Scientist: The target is L-threonylcarbamoyladenylate synthase from Bacteria division Kazan-3B-28, with this sequence: MEIIKINPRQIDPGAIEVVWEVLLRGGVIVYPTDTVYGIGAVISSEVAIERIKRIKGRTNAKPISIMVRDIDMAEDYAVVKPGIERYLPGPYTVLLSKTDKVGRWISSSNLVGVRIPDYPFTRALMQQMIEPITTTSANLSGHPPVHSIESLTQQLEDKINEIDLIVDAGELPYNPPSILVSMAE

The starting minibinder is: MSEEEKKVKKFTEEVKEKLKKLLREEAEKLVKEEASQSDLAAGAKKILERVYEELKKKYKVKDPERIFYRAARDDVKEYIKIAEEAEKKRKEKK

Here is the predicted structure of the unmutated complex.
């Protein structure tokens, strides 16, 4: 498990390259967003996503959200509706009907949550991604979301060692988690 | 230079040589077919996996996964660039 520190006001391209390389080989990352610290991996890696579920103590009941670069990218993975640009980019998770490009390890139902966080790090990272990454809060299931890596370490204890790379942007503003908006029908 | 360092260097050179050719060919093919973003992603992933398995066996370097994906970086970026430029051109014609 590695930790890199970033300046959220001045994203170092070298840091993006490190994160991108970890994701490309199917690693699990913790990263800052416009809301809380998130945990993710590329959506094609069932192994990595099952590891995220174990870290969080998450059951298979609810779909995991995906982060996309833009609305055009989202159209391959979800049935996009007019007016979605009101919510994406932004602190929203938009629930949509999924396409067959979204594996059952992401969602066993017909739905998928979609995000485009309005945050410099995630925006820079997703410009280089060829597929979505999963996005969900890094906290243990049923526990408060975290706004610092120190709080995450205290909450996760030994489970933090199952994360391949932590992107530490310091203490995030105390924003709430993303707001769920359904546009599925 | 140690023997391991010499193996890593040859491994890296052949990774770059094979991926430069194969990824460019795949990108151009899929762009011509107007393939979706997800098809482009699947195409790249298949090529990376195939080349990784072949060259890992050939060179038997230590920590081959990290070395491979670091070596692949520039060619994957070029693949994405080709796909993005083609999509931009299609949107400009609409």
């Amino acid at each position: 498990m590695e930790i890199i520190k970033i300046n959220p006001r001045q994203i170092d391209p070298g840091a993006i390259e490190v994160v991108w390389e970890v994701l490309l080989r199917g690693g699990v990352i913790v990263y800052p967003t416009d809301t809380v610290y998130g945990i993710g991996a590329v959506i094609s890696s069932e192994v990595a996503i099952e590891r995220i579920k174990r870290i969080k103590g998450r059951t298979n009941a609810k779909p995991i959200s995906i982060m996309v670069r833009d609305i055009d990218m989202a159209e391959d993975y979800a049935v996009v509706k007019p007016g979605i640009e009101r919510y994406l980019p932004g602190p929203y998770t938009v629930l949509l009907s999924k396409t067959d490009k979204v594996g059952r390890w992401i969602s066993s139902s017909n739905l998928v949550g979609v995000r485009i966080p309005d945050y410099p790090f995630t925006r820079a990272l997703m410009q280089q991604m060829i597929e979505p990454i999963t996005t969900t809060s890094a906290n243990l299931s049923g526990h408060p979301p975290v706004h610092s890596i120190e709080s995450l370490t205290q909450q996760l204890e030994d489970k933090i060692n199952e994360i391949d790379l932590i992107v530490d942007a310091g203490e995030l503003p105390y924003n709430p988690p993303s707001i769920l908006v359904s546009m599925a029908e | 230079m140690s023997e391991e360092e010499k193996k890593v260097k040859k491994f890296t050179e052949e990774v770059k040589e094979k991926l430069k050719k194969l990824l460019r060919e795949e990108a151009e093919k899929l762009v011509k077919e107007e393939a979706s973003q997800s098809d482009l992603a699947a195409g790249a992933k298949k090529i990376l996996e195939r080349v990784y398995e072949e060259l890992k066996k050939k060179y038997k370097v230590k920590d081959p996964e990290r070395i491979f994906y670091r070596a692949a970086r520039d060619d994957v970026k070029e693949y994405i660039k080709i796909a993005e430029e083609a999509e931009k051109k299609r949107k400009e014609k609409k």

Colleague: All structures and binding effects here are computed, and only experiments could confirm them.

Scientist: What happens if the binder takes A to V at position 41, Y to H at 69 and R to E at 73?

Colleague: The predicted effect is strongly negative, with no reliable binding pose. Originally, A41 rests against target I130, Y69 against target L24 and R25, and R73 against target W20. Any of these contacts could be suffering, so the starting design remains the baseline.

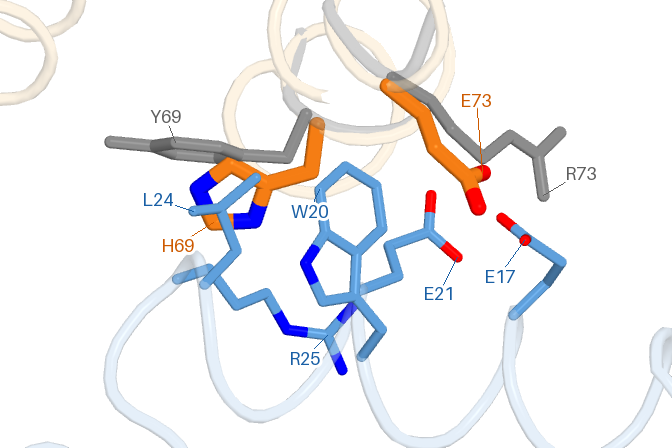
Y to H at 69 and R to E at 73, overlaid on the baseline pose near W20, L24 and R25, with old side chains gray, new ones orange and target residues blue. Dashes in these pictures mark polar contacts in a single prediction; the text follows the consensus of the predictions, so the two can differ.

Scientist: How about A to S at position 44 with E to A at 92?

Colleague: The predicted effect is positive, making this the baseline. A44 only grazes target I130, and neither new residue contacts the target steadily. Binder K91 gains packing against target D72, but the contacts don't show which mutation helps.

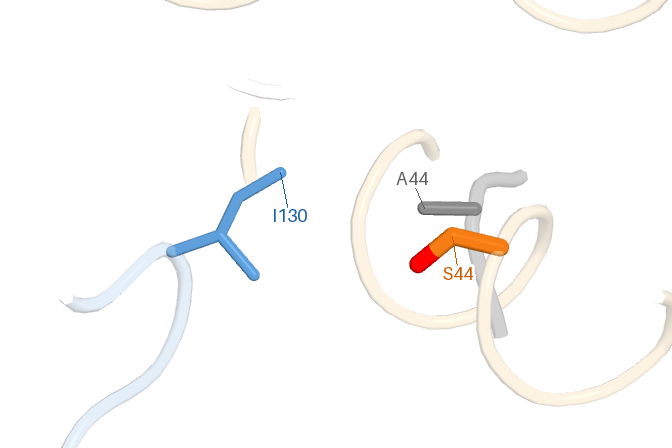
A to S at 44, with target I130.

Scientist: And E to I at position 87?

Colleague: The prediction is essentially neutral, so the baseline stays. In helix 3, E87 forms a salt bridge with target R69 but also sits near the negative target D72. Isoleucine has neither interaction, so lost attraction and relieved repulsion may cancel.

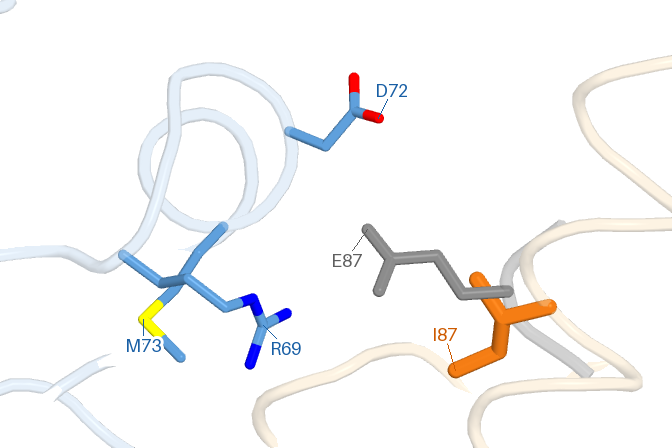
E to I at 87, with target R69, D72 and M73.

Scientist: What about L to E at position 48, A to S at 83 and E to Y at 87?

Colleague: A large negative effect is predicted, and the pose becomes uncertain. L48 and A83 lightly touch target L24 and I130, respectively. Polar replacements may suit those greasy neighbours poorly, though tyrosine also removes the bridge to target R69.

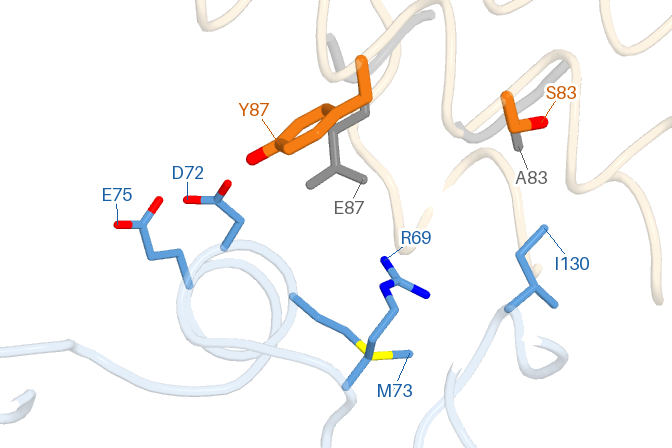
E to Y at 87 and A to S at 83, with target R69, D72 and I130.

Scientist: Suppose L to E at position 48 comes with R to H at 66?

Colleague: That is strongly negative too, with no dependable pose predicted. Binder R66 bridges to target E2 despite lying near the positive target R25. Histidine may lose that bridge, while charge at 48 is again a suspect.

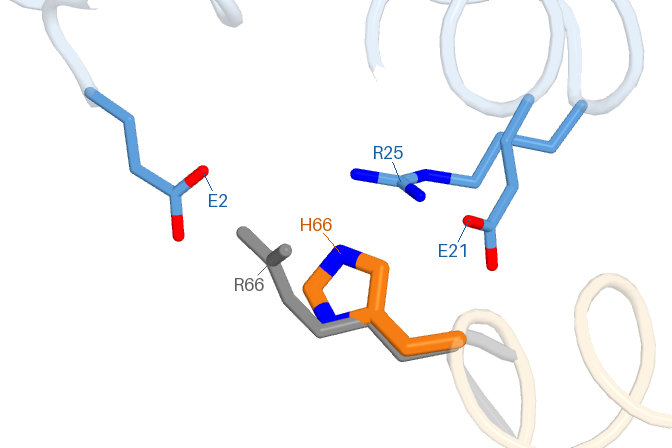
R to H at 66, overlaid on the baseline pose near target E2 and R25.

Scientist: What do A to S at position 41 and R to K at 70 do?

Colleague: Their predicted effect is sharply negative, leaving the placement unresolved. Serine adds polarity where A41 meets target I130. Binder R70 has a backbone hydrogen bond involving target E21, and lysine keeps its charge but changes its geometry. Either could matter.

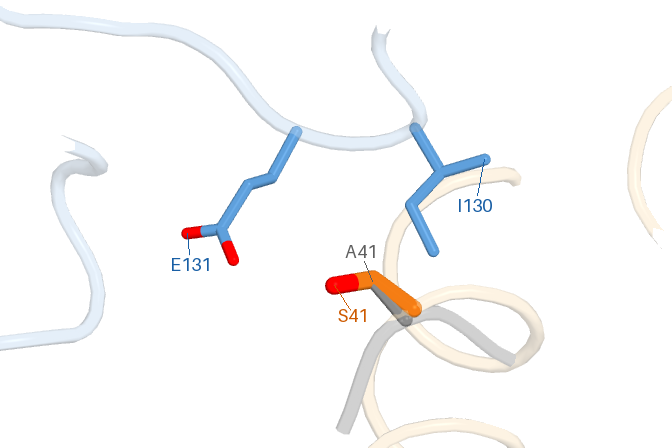
A to S at 41, with target I130 and E131.

Scientist: Consider Q to N at position 37, S to V at 38 and K to E at 77.

Colleague: The prediction is heavily negative, without a credible pose. In the baseline, Q37 and S38 make backbone hydrogen bonds with target D76. Binder K77 lies against target W20 and pairs with target E17, so reversing its charge could bring repulsion, although that isn't isolated here.

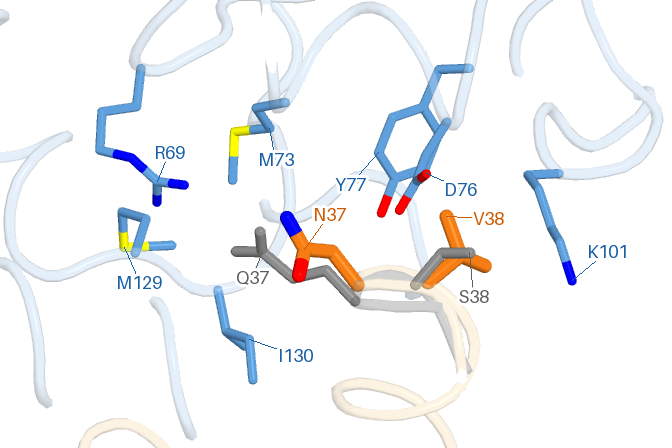
S to V at 38 and Q to N at 37, overlaid on the baseline pose near target R69, D76, Y77 and K101.

Scientist: What does Y to G at position 69 do alone?

Colleague: It has a large negative predicted effect, and no convincing pose remains. The tyrosine ring packs against target L24 and R25. Glycine removes that surface and may also loosen helix 3.

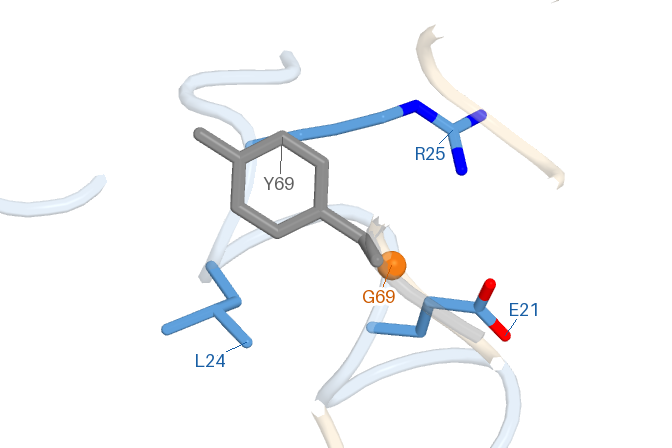
Y to G at 69, overlaid on the baseline pose near target L24 and R25.

Scientist: And A to Y at position 41, D to P at 63 and R to K at 66?

Colleague: Together they are strongly negative in the prediction, with uncertain docking. Tyrosine may crowd target I130 where alanine fits. But proline could reshape the binder loop at 63, which has no steady target contact, and lysine could alter the bridge to target E2.

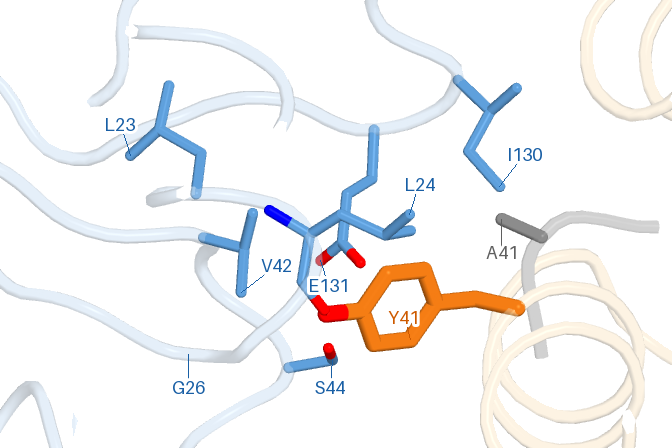
A to Y at 41, with target L24, S44, I130 and E131.

Scientist: How do F to L at position 11, R to G at 66 and I to G at 80 fare?

Colleague: The predicted effect is very negative, and the pose is unreliable. F11, in helix 1, makes no lasting target contact. The glycines remove side chains that meet target E2 and I130, and may destabilize helix 3.

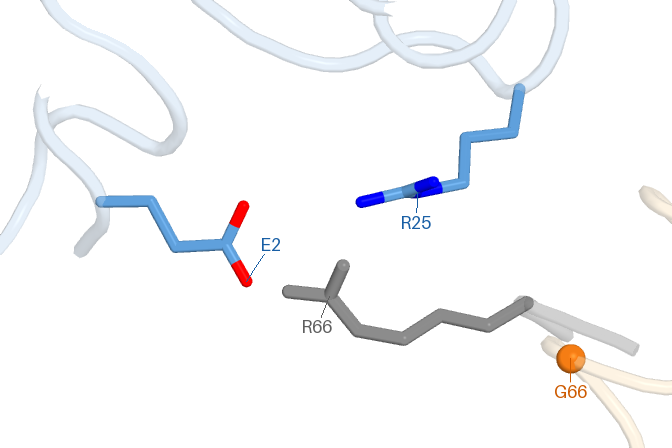
R to G at 66, overlaid on the baseline pose near target E2 and R25.

Scientist: What about E to S at position 84?

Colleague: Little change is predicted, and the baseline holds. E84 only brushes target R69 and Q127, and serine loses those contacts, suggesting they contribute little here.

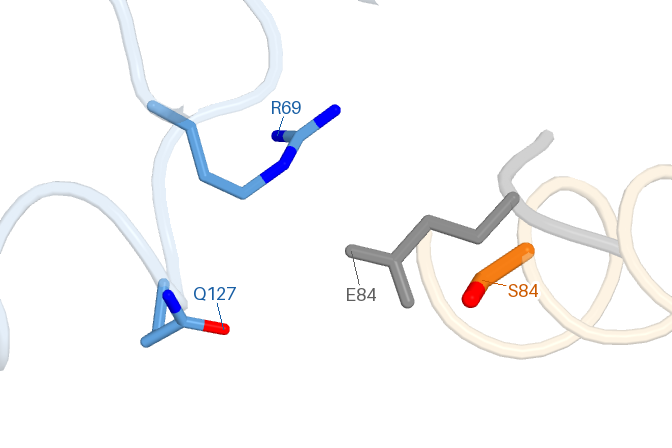
E to S at 84, with target R69 and Q127.

Scientist: And K to Y at position 91?

Colleague: The predicted effect is large and negative. K91 packs against target D72 and forms a salt bridge with target E75, whereas tyrosine merely skims D72. This acidic patch seems to prefer a flexible, positive side chain.

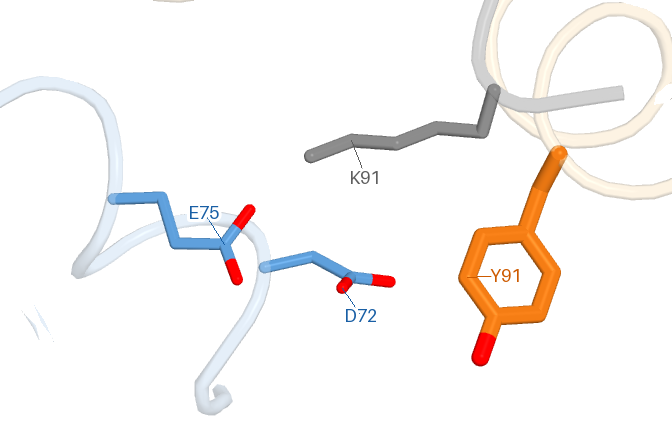
K to Y at 91, with target D72 and E75.

Scientist: What happens with L to F at position 40?

Colleague: This variant has a positive predicted effect and becomes the baseline. Both residues only graze target I130, so direct packing doesn't explain it. Binder S38 gains a hydrogen bond to target D76 and binder R70 a salt bridge to target E21, while binder E65 loses its bridge to target R25. Perhaps the ring adjusts how helix 2 sits.

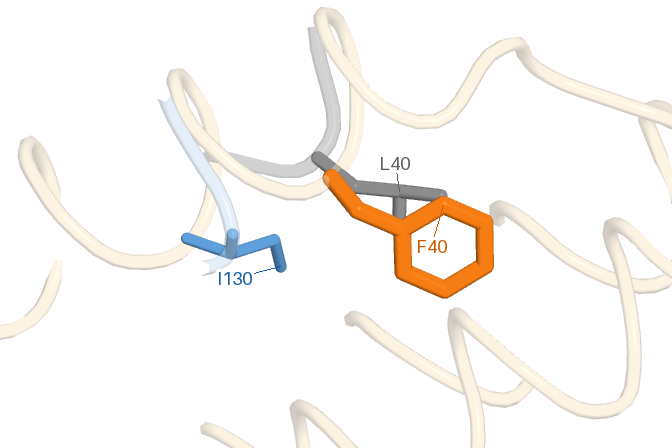
L to F at 40, with target I130.

Scientist: How about L to H at position 48 with Y to F at 69?

Colleague: The effect is predicted to be strongly negative, with no trustworthy pose. Phenylalanine keeps the ring that meets target L24 and R25 but lacks the hydroxyl. Histidine adds polarity near L24. Their contributions can't be separated.

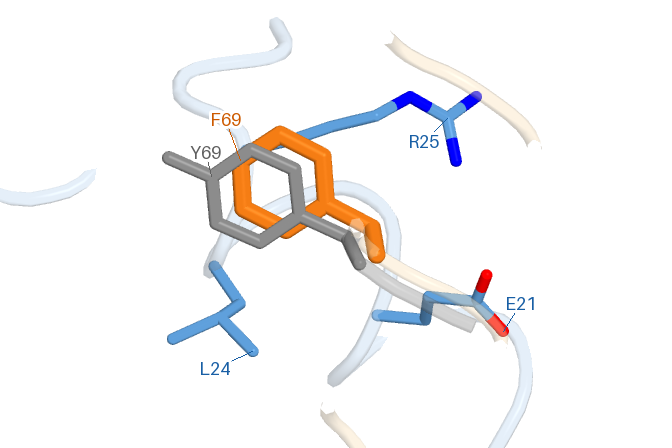
Y to F at 69, overlaid on the baseline pose near target L24 and R25.

Scientist: And R to S at position 70 with K to E at 77?

Colleague: A steep negative effect is predicted, again without a settled pose. These binder residues form salt bridges with target E21 and E17, respectively. Removing one positive charge and reversing the other probably mismatches that acidic helix.

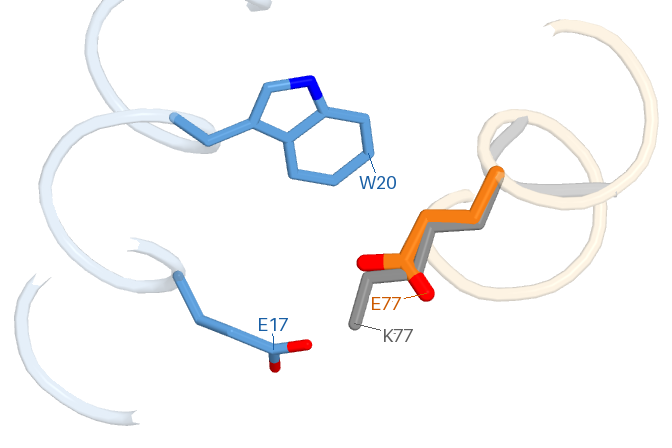
K to E at 77, overlaid on the baseline pose near target E17 and W20.

Scientist: What about Q to L at position 37, S to A at 38 and E to D at 84?

Colleague: The predicted effect is strongly negative. L37 and A38 keep their packing but lose hydrogen bonds to target R69, D76 and K101. D84 gains a bridge to target R69, yet binder E87 now lies near the like-charged target D76, and binder Y79 loses contact with target I130. The cause is unclear.

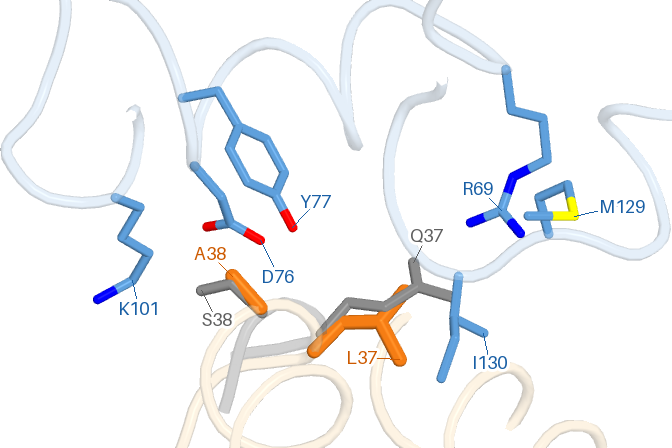
S to A at 38 and Q to L at 37, with target R69, D76, K101 and I130.

Scientist: And Q to L at position 37 and S to A at 38, with E to Q at 87?

Colleague: Here the predicted effect is positive, giving a new baseline. L37 and A38 keep their packing, and both make backbone hydrogen bonds with target D76. E87 only grazed target D72, while neutral Q87 lightly touches target R69, D72, M73 and D76, perhaps avoiding repulsion. The preceding variant shares the mutations at 37 and 38, so the difference lies with 84, 87 or both.

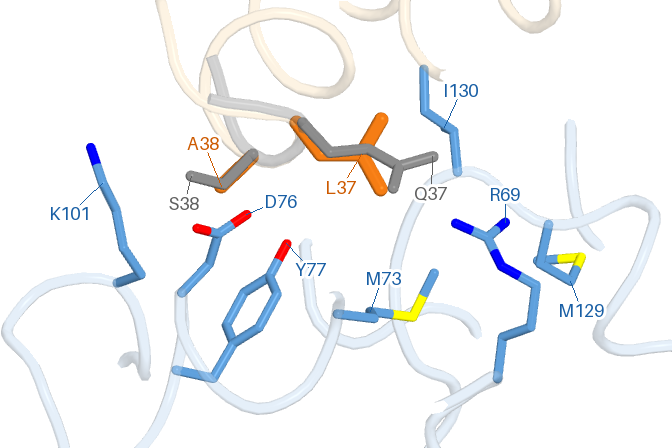
S to A at 38 and Q to L at 37, with target M73, D76, Y77 and I130.

Scientist: Which design is best overall?

Colleague: That one, carrying L37, A38, F40, S44, Q87 and A92. Its predicted interface is confident, and its predicted improvement over the start is large: MSEEEKKVKKFTEEVKEKLKKLLREEAEKLVKEEASLADFAAGSKKILERVYEELKKKYKVKDPERIFYRAARDDVKEYIKIAEEAQKKRKAKK

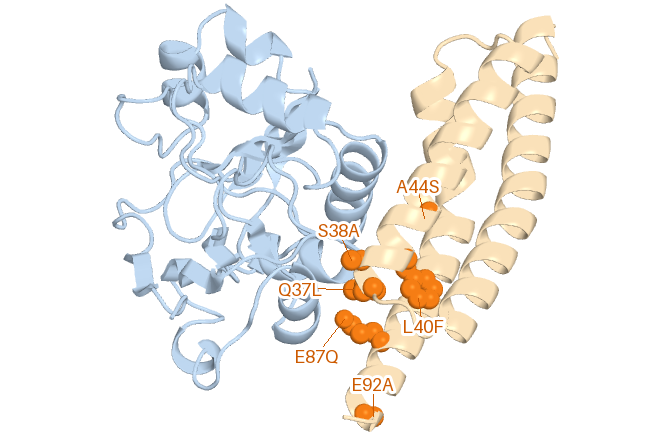
The final complex, with the target pale blue, the binder pale orange and changed side chains as orange spheres.

Scientist: So what does this target want from a binder?

Colleague: The predictions favor nonpolar packing flanked by matching charges. Binder L37, A41, Y79 and I80 gather around target I130, while small A38 fits against target D76, Y77 and K101. Binder Y69, R73, V76 and K77 cover the patch formed by target W20, L24 and R25. Phenylalanine is favored at binder position 40, apparently indirectly.

Positive binder residues at 70, 77 and 91 meet target E21, E17 and E75. Acidic ones at 39, 65 and 84 meet target K101, R25 and R69, though 84 tolerates serine in an earlier baseline, and 87 need not be charged.

The clearest things to avoid in the binder are glycine at 69 and tyrosine at 91. The predictions also discourage replacing A41 or R66, adding polarity at 48 and reversing the charge at 77, although that evidence comes only from combined mutations.